The site on this lipocalin-like domain-containing protein, from the Bacteroidota/Chlorobiota group, posed a problem of mixed chemistry. Its strands presented aliphatic and aromatic side chains alongside arginines, and its loops carried several acids. A binder had to cover nonpolar surface without leaving the nearby charges and backbone groups short of partners.

Target sequence: MRTVTTCLILLCCLAPGSASGQLPATPLEGSWRLVSQLIIYPDTTIDRGSTLNPSFKILNSTHFAFGRMAADEEEGVYAGGGRYTYDGTHYTEYIEYHSSAPLVGTSITFDVRLEGNRWYHSGQIGDFRLEEVWERITPEWPW

Starting minibinder, 68 residues: SKEVLLTEDELQILASILDASPKVVKAAKKEAEKKAKKKGLEKPAVYDFAEAVVKTSGSKAKVSRNPQ

Here is the predicted structure of the unmutated complex.
Amino acid sequence: MRTVTTCLILLCCLAPGSASGQLPATPLEGSWRLVSQLIIYPDTTIDRGSTLNPSFKILNSTHFAFGRMAADEEEGVYAGGGRYTYDGTHYTEYIEYHSSAPLVGTSITFDVRLEGNRWYHSGQIGDFRLEEVWERITPEWPW
Amino acid sequence: SKEVLLTEDELQILASILDASPKVVKAAKKEAEKKAKKKGLEKPAVYDFAEAVVKTSGSKAKVSRNPQ
Repeated sequence: MRTVTTCLILLCCLAPGSASGQLPATPLEGSWRLVSQLIIYPDTTIDRGSTLNPSFKILNSTHFAFGRMAADEEEGVYAGGGRYTYDGTHYTEYIEYHSSAPLVGTSITFDVRLEGNRWYHSGQIGDFRLEEVWERITPEWPW
Repeated sequence: SKEVLLTEDELQILASILDASPKVVKAAKKEAEKKAKKKGLEKPAVYDFAEAVVKTSGSKAKVSRNPQ
């Protein structure tokens, strides 16, 4: 196969490395902090804006992980992770690890769009709609 | 419009989303159940529970009734 390198460059018309030799990066890769959360029932809206406890989400090309501190005494960490898919609109999390055991093995699909450094996340969960905004964390971003 | 009511499981899911500690949930649930009884409701209303969580935890979140 190594001696085949001379043959290989001639075999496939050498559209060199730019497409065939790289896995596509997903647009969701990176680190994100939760900026706002809106919970919408038919008769009630709960707007948690900037008062949220610190929450982060980290994605590579295949997996997501998130963490969130409990509100009042740092009792327990709410955290989870697993694989994800994203087709440019539908974002699905397959929960493989979670601080709440009943969630392991479940999945949920949301609508996700990216605009600049913002991730807009929405979906129906039973009787309520969840709407979240996440913001990309960079090395220069103030916490 | 008719109030949305919570089963125990739905109450615990909402509490988790709101980052309510067990102490906050216990207090907020008791308050919302008390209001439900005064209203003749068989289960606590979402509005009353969410408002009680916010008040008990000191959160600055806003709980609003939707217009209709």

All structures and effects on binding described here were computed predictions, not measurements. Target residues are labelled as such, and all others belong to the binder.

## Trial 1: Val4

Threonine in place of Val4 was computed to be positive for binding relative to the starting design. In its loop, valine had rested against target Pro42 and Asp43, with a backbone hydrogen bond to the latter. Threonine kept that bond and traded the packing for further hydrogen bonding to the aspartate, suggesting that a hydroxyl suited this acidic loop. Elsewhere, Ile13 met target Pro102 and Ser16 met target Tyr78. The change was carried forward.

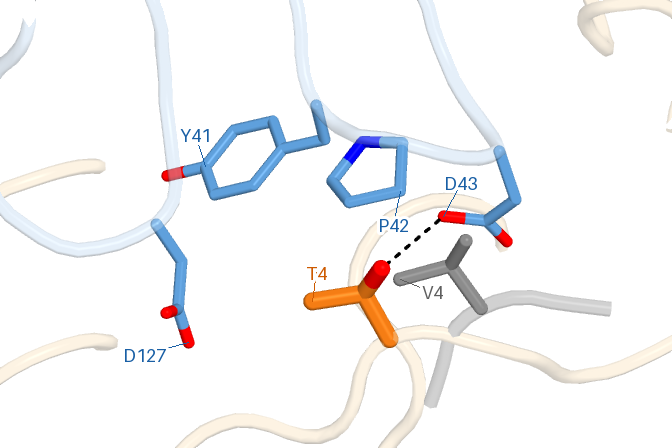
Threonine (new side chain, orange) in place of Val4 (old side chain, gray), with target Tyr41, Pro42 and Asp43 in blue. Throughout, dashed lines are the polar contacts of just the one model drawn; the description keeps to bonds found in a majority of the models.

## Trial 2: Glu3

Per the model, isoleucine in place of Glu3 probably lowered affinity, and it was not kept. It removed a negative charge near target Asp43 but only grazed that residue. Asp9 and Ile13 lost contact with target Pro102, and Lys23 lost a salt bridge to target Glu74, which may have outweighed any relief from repulsion.

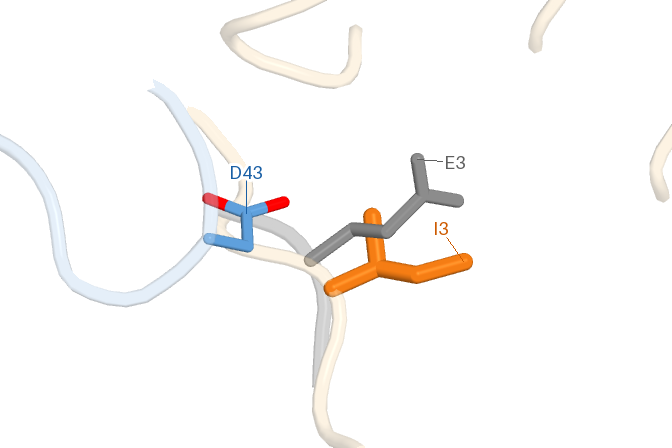
Isoleucine in place of Glu3, with target Asp43.

## Trial 3: Lys2

Asparagine in place of Lys2 tied with the best design so far in predicted binding and was not adopted. Both side chains merely brushed target Asp43, so the charge at this loop position appeared to contribute little.

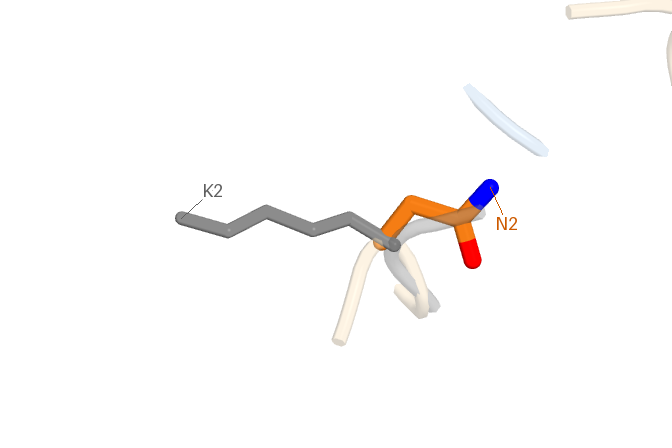
Asparagine in place of Lys2, with no target residue near enough to draw.

## Trial 4: Asn66

The predicted consequence of glutamate in place of Asn66 was weakened binding, so asparagine stayed. From the binder's tail, it had hydrogen-bonded to target Thr45 and the backbone of target Tyr41 and Pro42. Glutamate held only its contacts with target Asp43, and the first helix lost touch with target Pro102. An amide can donate hydrogen bonds whereas a carboxylate cannot, which plausibly explained the local losses.

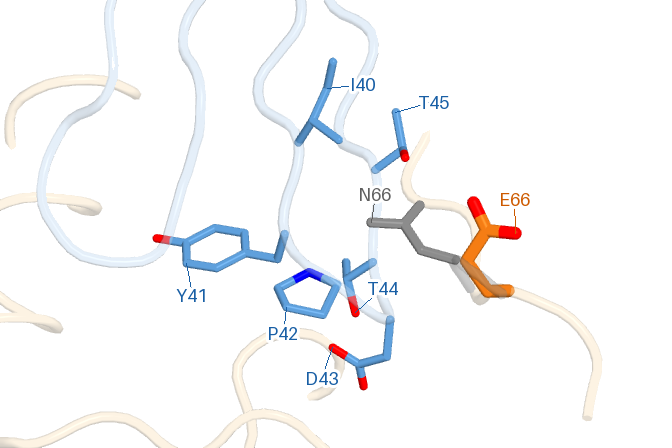
Glutamate in place of Asn66, with target residues Ile40 through Thr45.

## Trial 5: Ile17

The variant with tyrosine in place of Ile17 was predicted to bind more avidly than the best design so far, and it was carried forward. Isoleucine, in the first helix, had touched target Ile39 and Phe128. Tyrosine left the former and lay against target Ile125, Phe128 and Leu130, preserving the backbone hydrogen bond to target Arg48. Its larger ring probably covered this hydrophobic patch more fully.

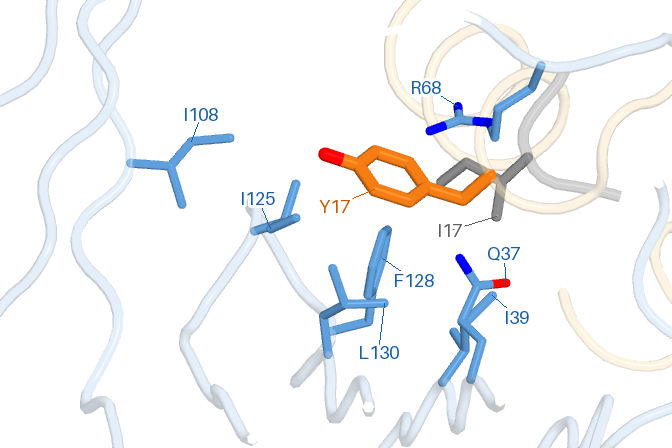
Tyrosine in place of Ile17, with target Ile39, Ile125, Phe128 and Leu130.

## Trial 6: Ile13

Phenylalanine in place of Ile13 was computed to be negative for binding and was dropped. Isoleucine had nestled against target Pro102, Leu103 and Phe128 from the first helix. The ring reached target Ile125 but lost target Pro102, as did Asp9. Both side chains were hydrophobic, so shape was the likelier cause.

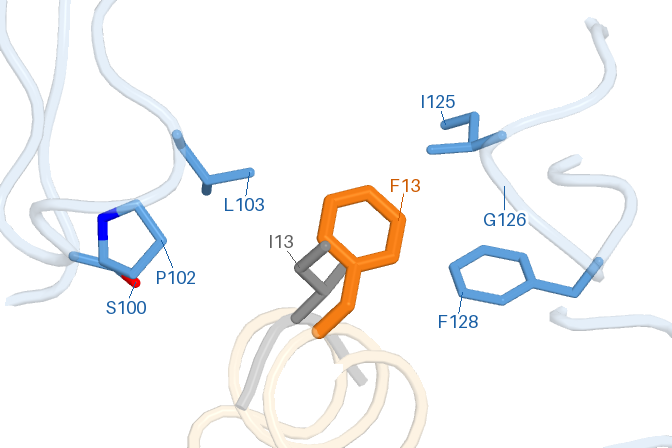
Phenylalanine in place of Ile13, with target Pro102, Leu103, Ile125 and Phe128.

## Trial 7: Glu3

Per the model, serine in place of Glu3 probably did not alter affinity, and glutamate remained. Serine removed the like charge near target Asp43 and made only glancing contact. Since neither serine nor isoleucine helped, that repulsion seemed to cost little.

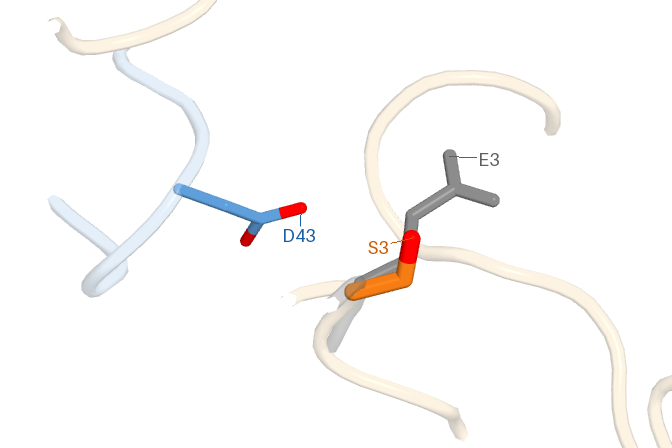
Serine in place of Glu3, with target Asp43.

## Trial 8: Ser16

With glutamate in place of Ser16, the predicted binding advantage went to the best design so far, which was retained. Serine, in the first helix, had touched target Tyr78 and made a backbone hydrogen bond to target Arg68. Glutamate preserved these, added a salt bridge to the arginine, and both touched and hydrogen-bonded to target His98. The contacts did not explain the result, though partly burying a charge may have been costly.

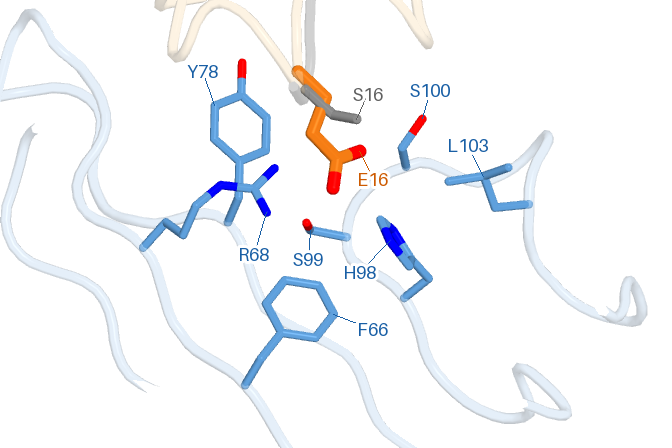
Glutamate in place of Ser16, with target Arg68, Tyr78 and His98.

## Trial 9: Leu18

The modelled consequence of asparagine in place of Leu18 was preserved binding, and the change was not adopted. Leucine had leaned on target Ile46 from the first helix, whereas asparagine only skimmed target Ile39, Ile46 and Arg48. A new backbone hydrogen bond between Tyr17 and target Gln37 may have offset the lost packing.

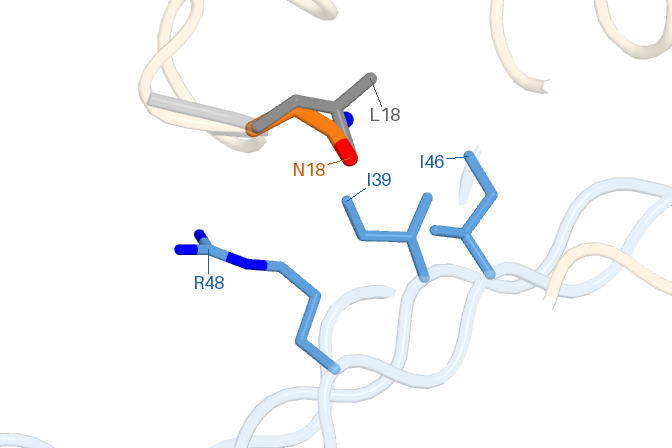
Asparagine in place of Leu18, with target Ile39, Ile46 and Arg48.

## Trial 10: Ala50

The variant with methionine in place of Ala50 was expected to bind far less avidly than the best design so far and was discarded. Alanine, in the third helix, had sat against target Ile46. With methionine the binder shifted, the new side chain met target Phe56, and Asp9 and Ile13 left target Pro102. The original arrangement probably had no room for a long side chain.

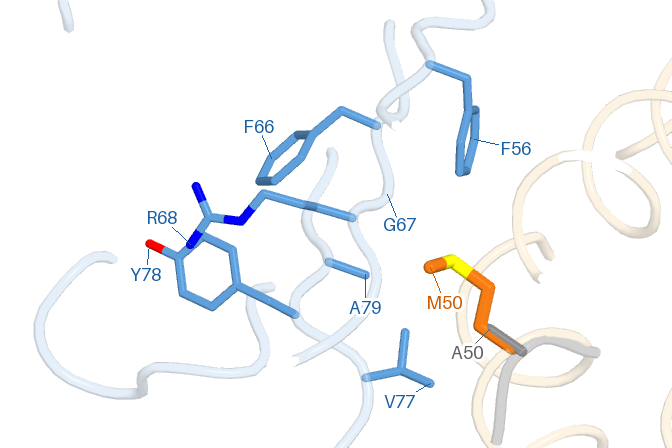
Methionine in place of Ala50, with the old binder laid onto the new pose, near target Phe56, Phe66 and Tyr78.

## Trial 11: Ser64

Threonine in place of Ser64 was computed to be negative for binding, so serine stayed. Both residues, in the binder's strand, made the same backbone-to-backbone hydrogen bond with target Thr45. The contacts offered no explanation for the cost of the extra methyl group.

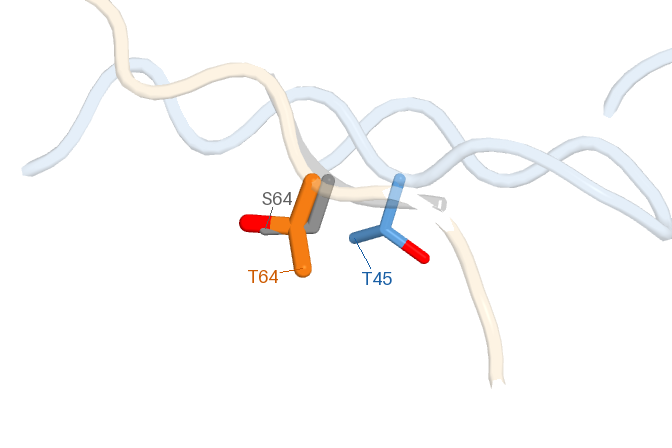
Threonine in place of Ser64, with target Thr45.

## Trial 12: Val63

Per the model, glycine in place of Val63 probably lowered affinity sharply, and it was rejected. Valine had pressed against target Ile46, while glycine made no lasting contact. Ala61 also parted from target Arg48, and Asp9 and Ile13 from target Pro102. Besides removing nonpolar surface, glycine may have loosened the strand that paired with the target.

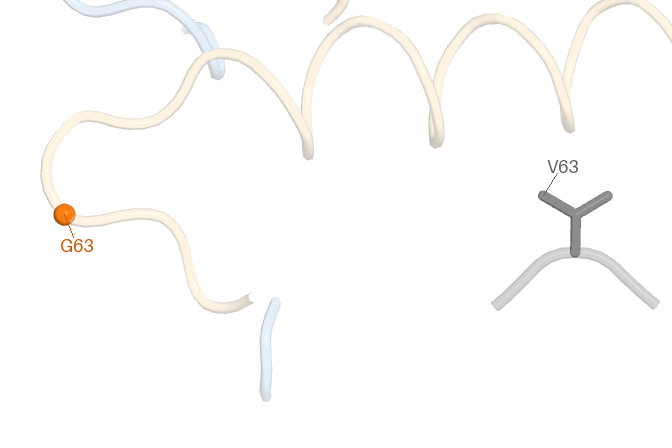
Glycine in place of Val63, with the old binder laid onto the new pose and no target residue near enough to draw.

## Trial 13: Pro22

Lysine in place of Pro22 left a large predicted binding advantage with the best design so far, so proline remained. At the start of the second helix, proline had rested on target Glu75. Lysine found no stable partner despite its complementary charge. The binder moved, Asp9 lost target Pro102, and Ile13 lost target Pro102 and Leu103. Proline's rigidity may have helped hold the interface in position.

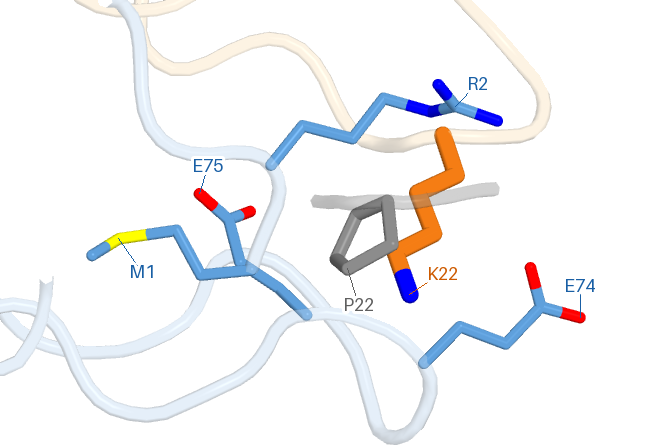
Lysine in place of Pro22, with target Glu74 and Glu75.

## Trial 14: Tyr17

The predicted consequence of glutamate in place of Tyr17 was weakened binding, and tyrosine was kept. Glutamate touched target Ile39 and Phe128, hydrogen-bonded to target Gln37 and formed a salt bridge with target Arg68. However, it gave up target Ile125 and Leu130 and approached the like charge of target Glu132. Among the losses elsewhere was the backbone bond from Asp19 to target Ala71. The polar gains apparently could not replace the ring's coverage.

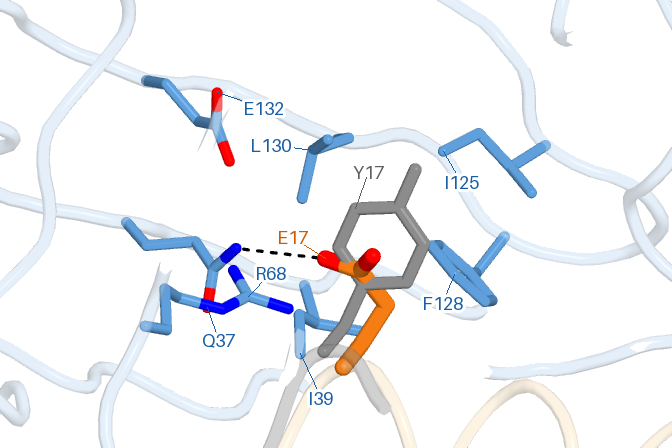
Glutamate in place of Tyr17, with target Gln37, Arg68, Phe128 and Glu132.

## Trial 15: Tyr17

The variant with valine in place of Tyr17 was predicted to bind far less avidly than the best design so far and was dropped. Valine reached only target Ile39, losing the ring's hydrophobic partners, and the backbone hydrogen bond to target Arg48 passed to Leu18. Backbone bonds from Ser16 to target Arg68 and from Asp19 to target Ala71 also disappeared. Valine was probably too short to anchor this segment.

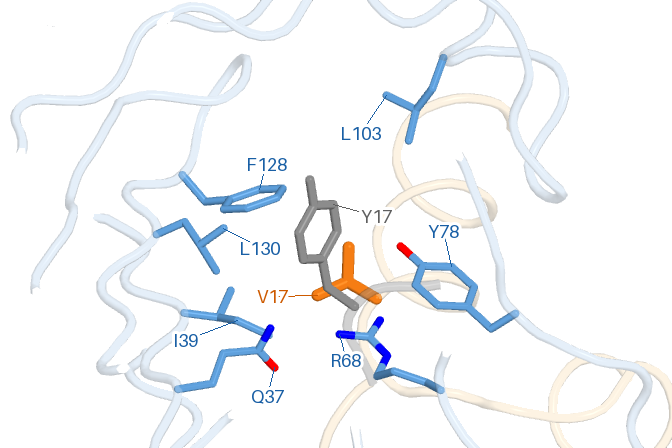
Valine in place of Tyr17, with target Ile39, Arg68, Phe128 and Leu130.

## Trial 16: Asp19

Lysine in place of Asp19 was computed to be strongly negative for binding and was rejected. From the loop after the first helix, aspartate had formed salt bridges with target Arg48 and Arg68 and paired its backbone with target Ala71. Lysine lost these, merely lying against the arginines and target Tyr78, while Ser16 and Tyr17 lost their backbone bonds to the arginines. This positive pocket most likely required an acid here.

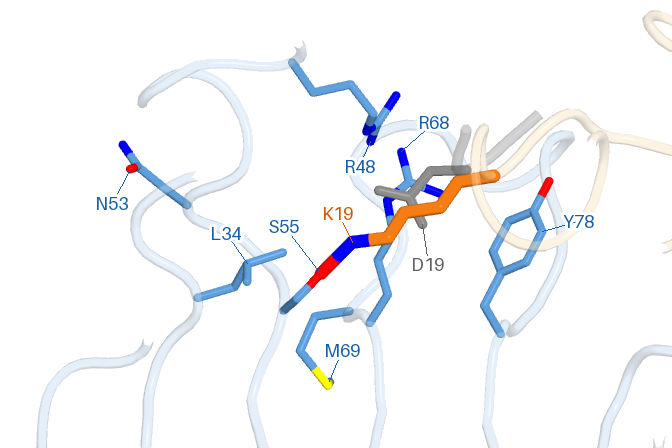
Lysine in place of Asp19, with target Arg48, Arg68 and Tyr78.

## Trial 17: Ala20

Per the model, valine in place of Ala20 probably left affinity unchanged, and it was not adopted. The backbone hydrogen bond to target Tyr78 persisted, consistent with a loop position that depended little on its side chain. New contacts of Asp19 with target Arg48 and Ser21 with target Glu73 brought no evident benefit.

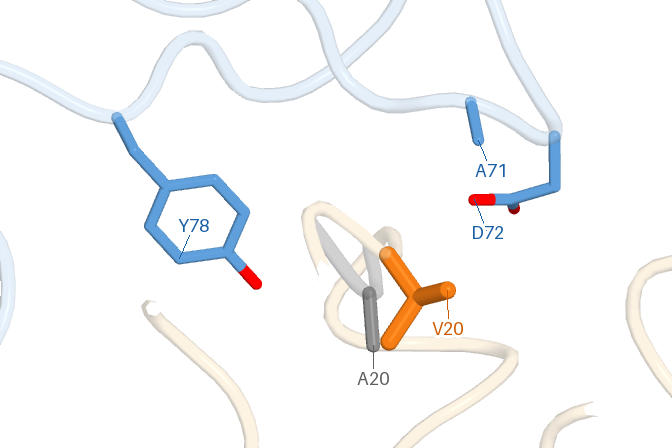
Valine in place of Ala20, with target Ala71, Asp72 and Tyr78.

## Trial 18: Ile13

With threonine in place of Ile13, predicted binding favored the best design so far, which was retained. Isoleucine had fitted against target Pro102, Leu103 and Phe128, but threonine scarcely reached them. It was probably too small and polar for this surface.

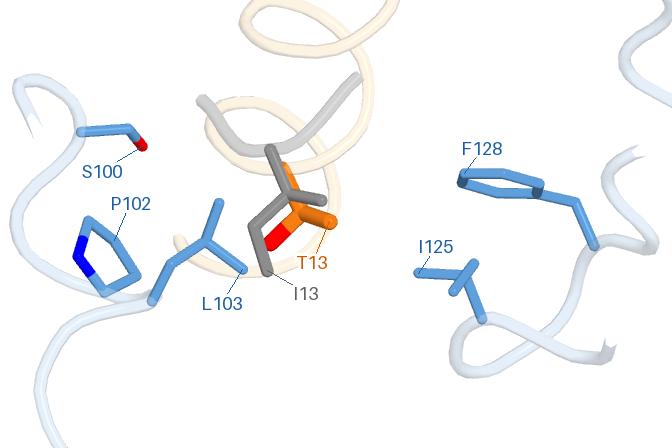
Threonine in place of Ile13, with target Pro102, Leu103 and Phe128.

## The resulting design

The best design overall carried threonine in place of Val4 and tyrosine in place of Ile17, and it was predicted to bind far better than the start, with a confidently modelled interface.

Final sequence: SKETLLTEDELQILASYLDASPKVVKAAKKEAEKKAKKKGLEKPAVYDFAEAVVKTSGSKAKVSRNPQ

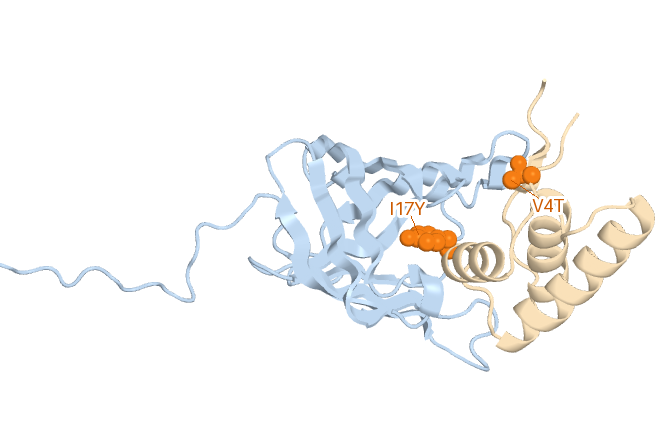
The whole final complex, with the target in pale blue, the binder in pale orange and the changed side chains, Thr4 and Tyr17, as orange spheres.

## What the predictions favored

In the binder's first helix, the predictions favored tyrosine at position 17, covering target Ile125, Phe128 and Leu130, over isoleucine, valine or glutamate. Position 13 was better served by isoleucine than by a bulkier ring or a smaller polar residue. Just beyond the helix, they favored an acid at position 19 facing target Arg48 and Arg68, and proline at position 22.

Along the target's strand, they favored backbone pairing through Lys62 and Ser64, with a small residue at position 50 and valine at position 63 against target Ile46. The loop around target Asp43 was best matched by hydrogen-bond donors, a hydroxyl at position 4 and an amide at position 66.

The changes most to be avoided were valine at position 17, positive charge at 19, lysine at 22, bulk at 50 and glycine at 63. Isoleucine at 3, threonine at 64 and glutamate at 16, 17 or 66 were also disfavored, even where a new salt bridge formed. Positions 2, 18 and 20 tolerated the replacements tried, without any predicted gain in binding.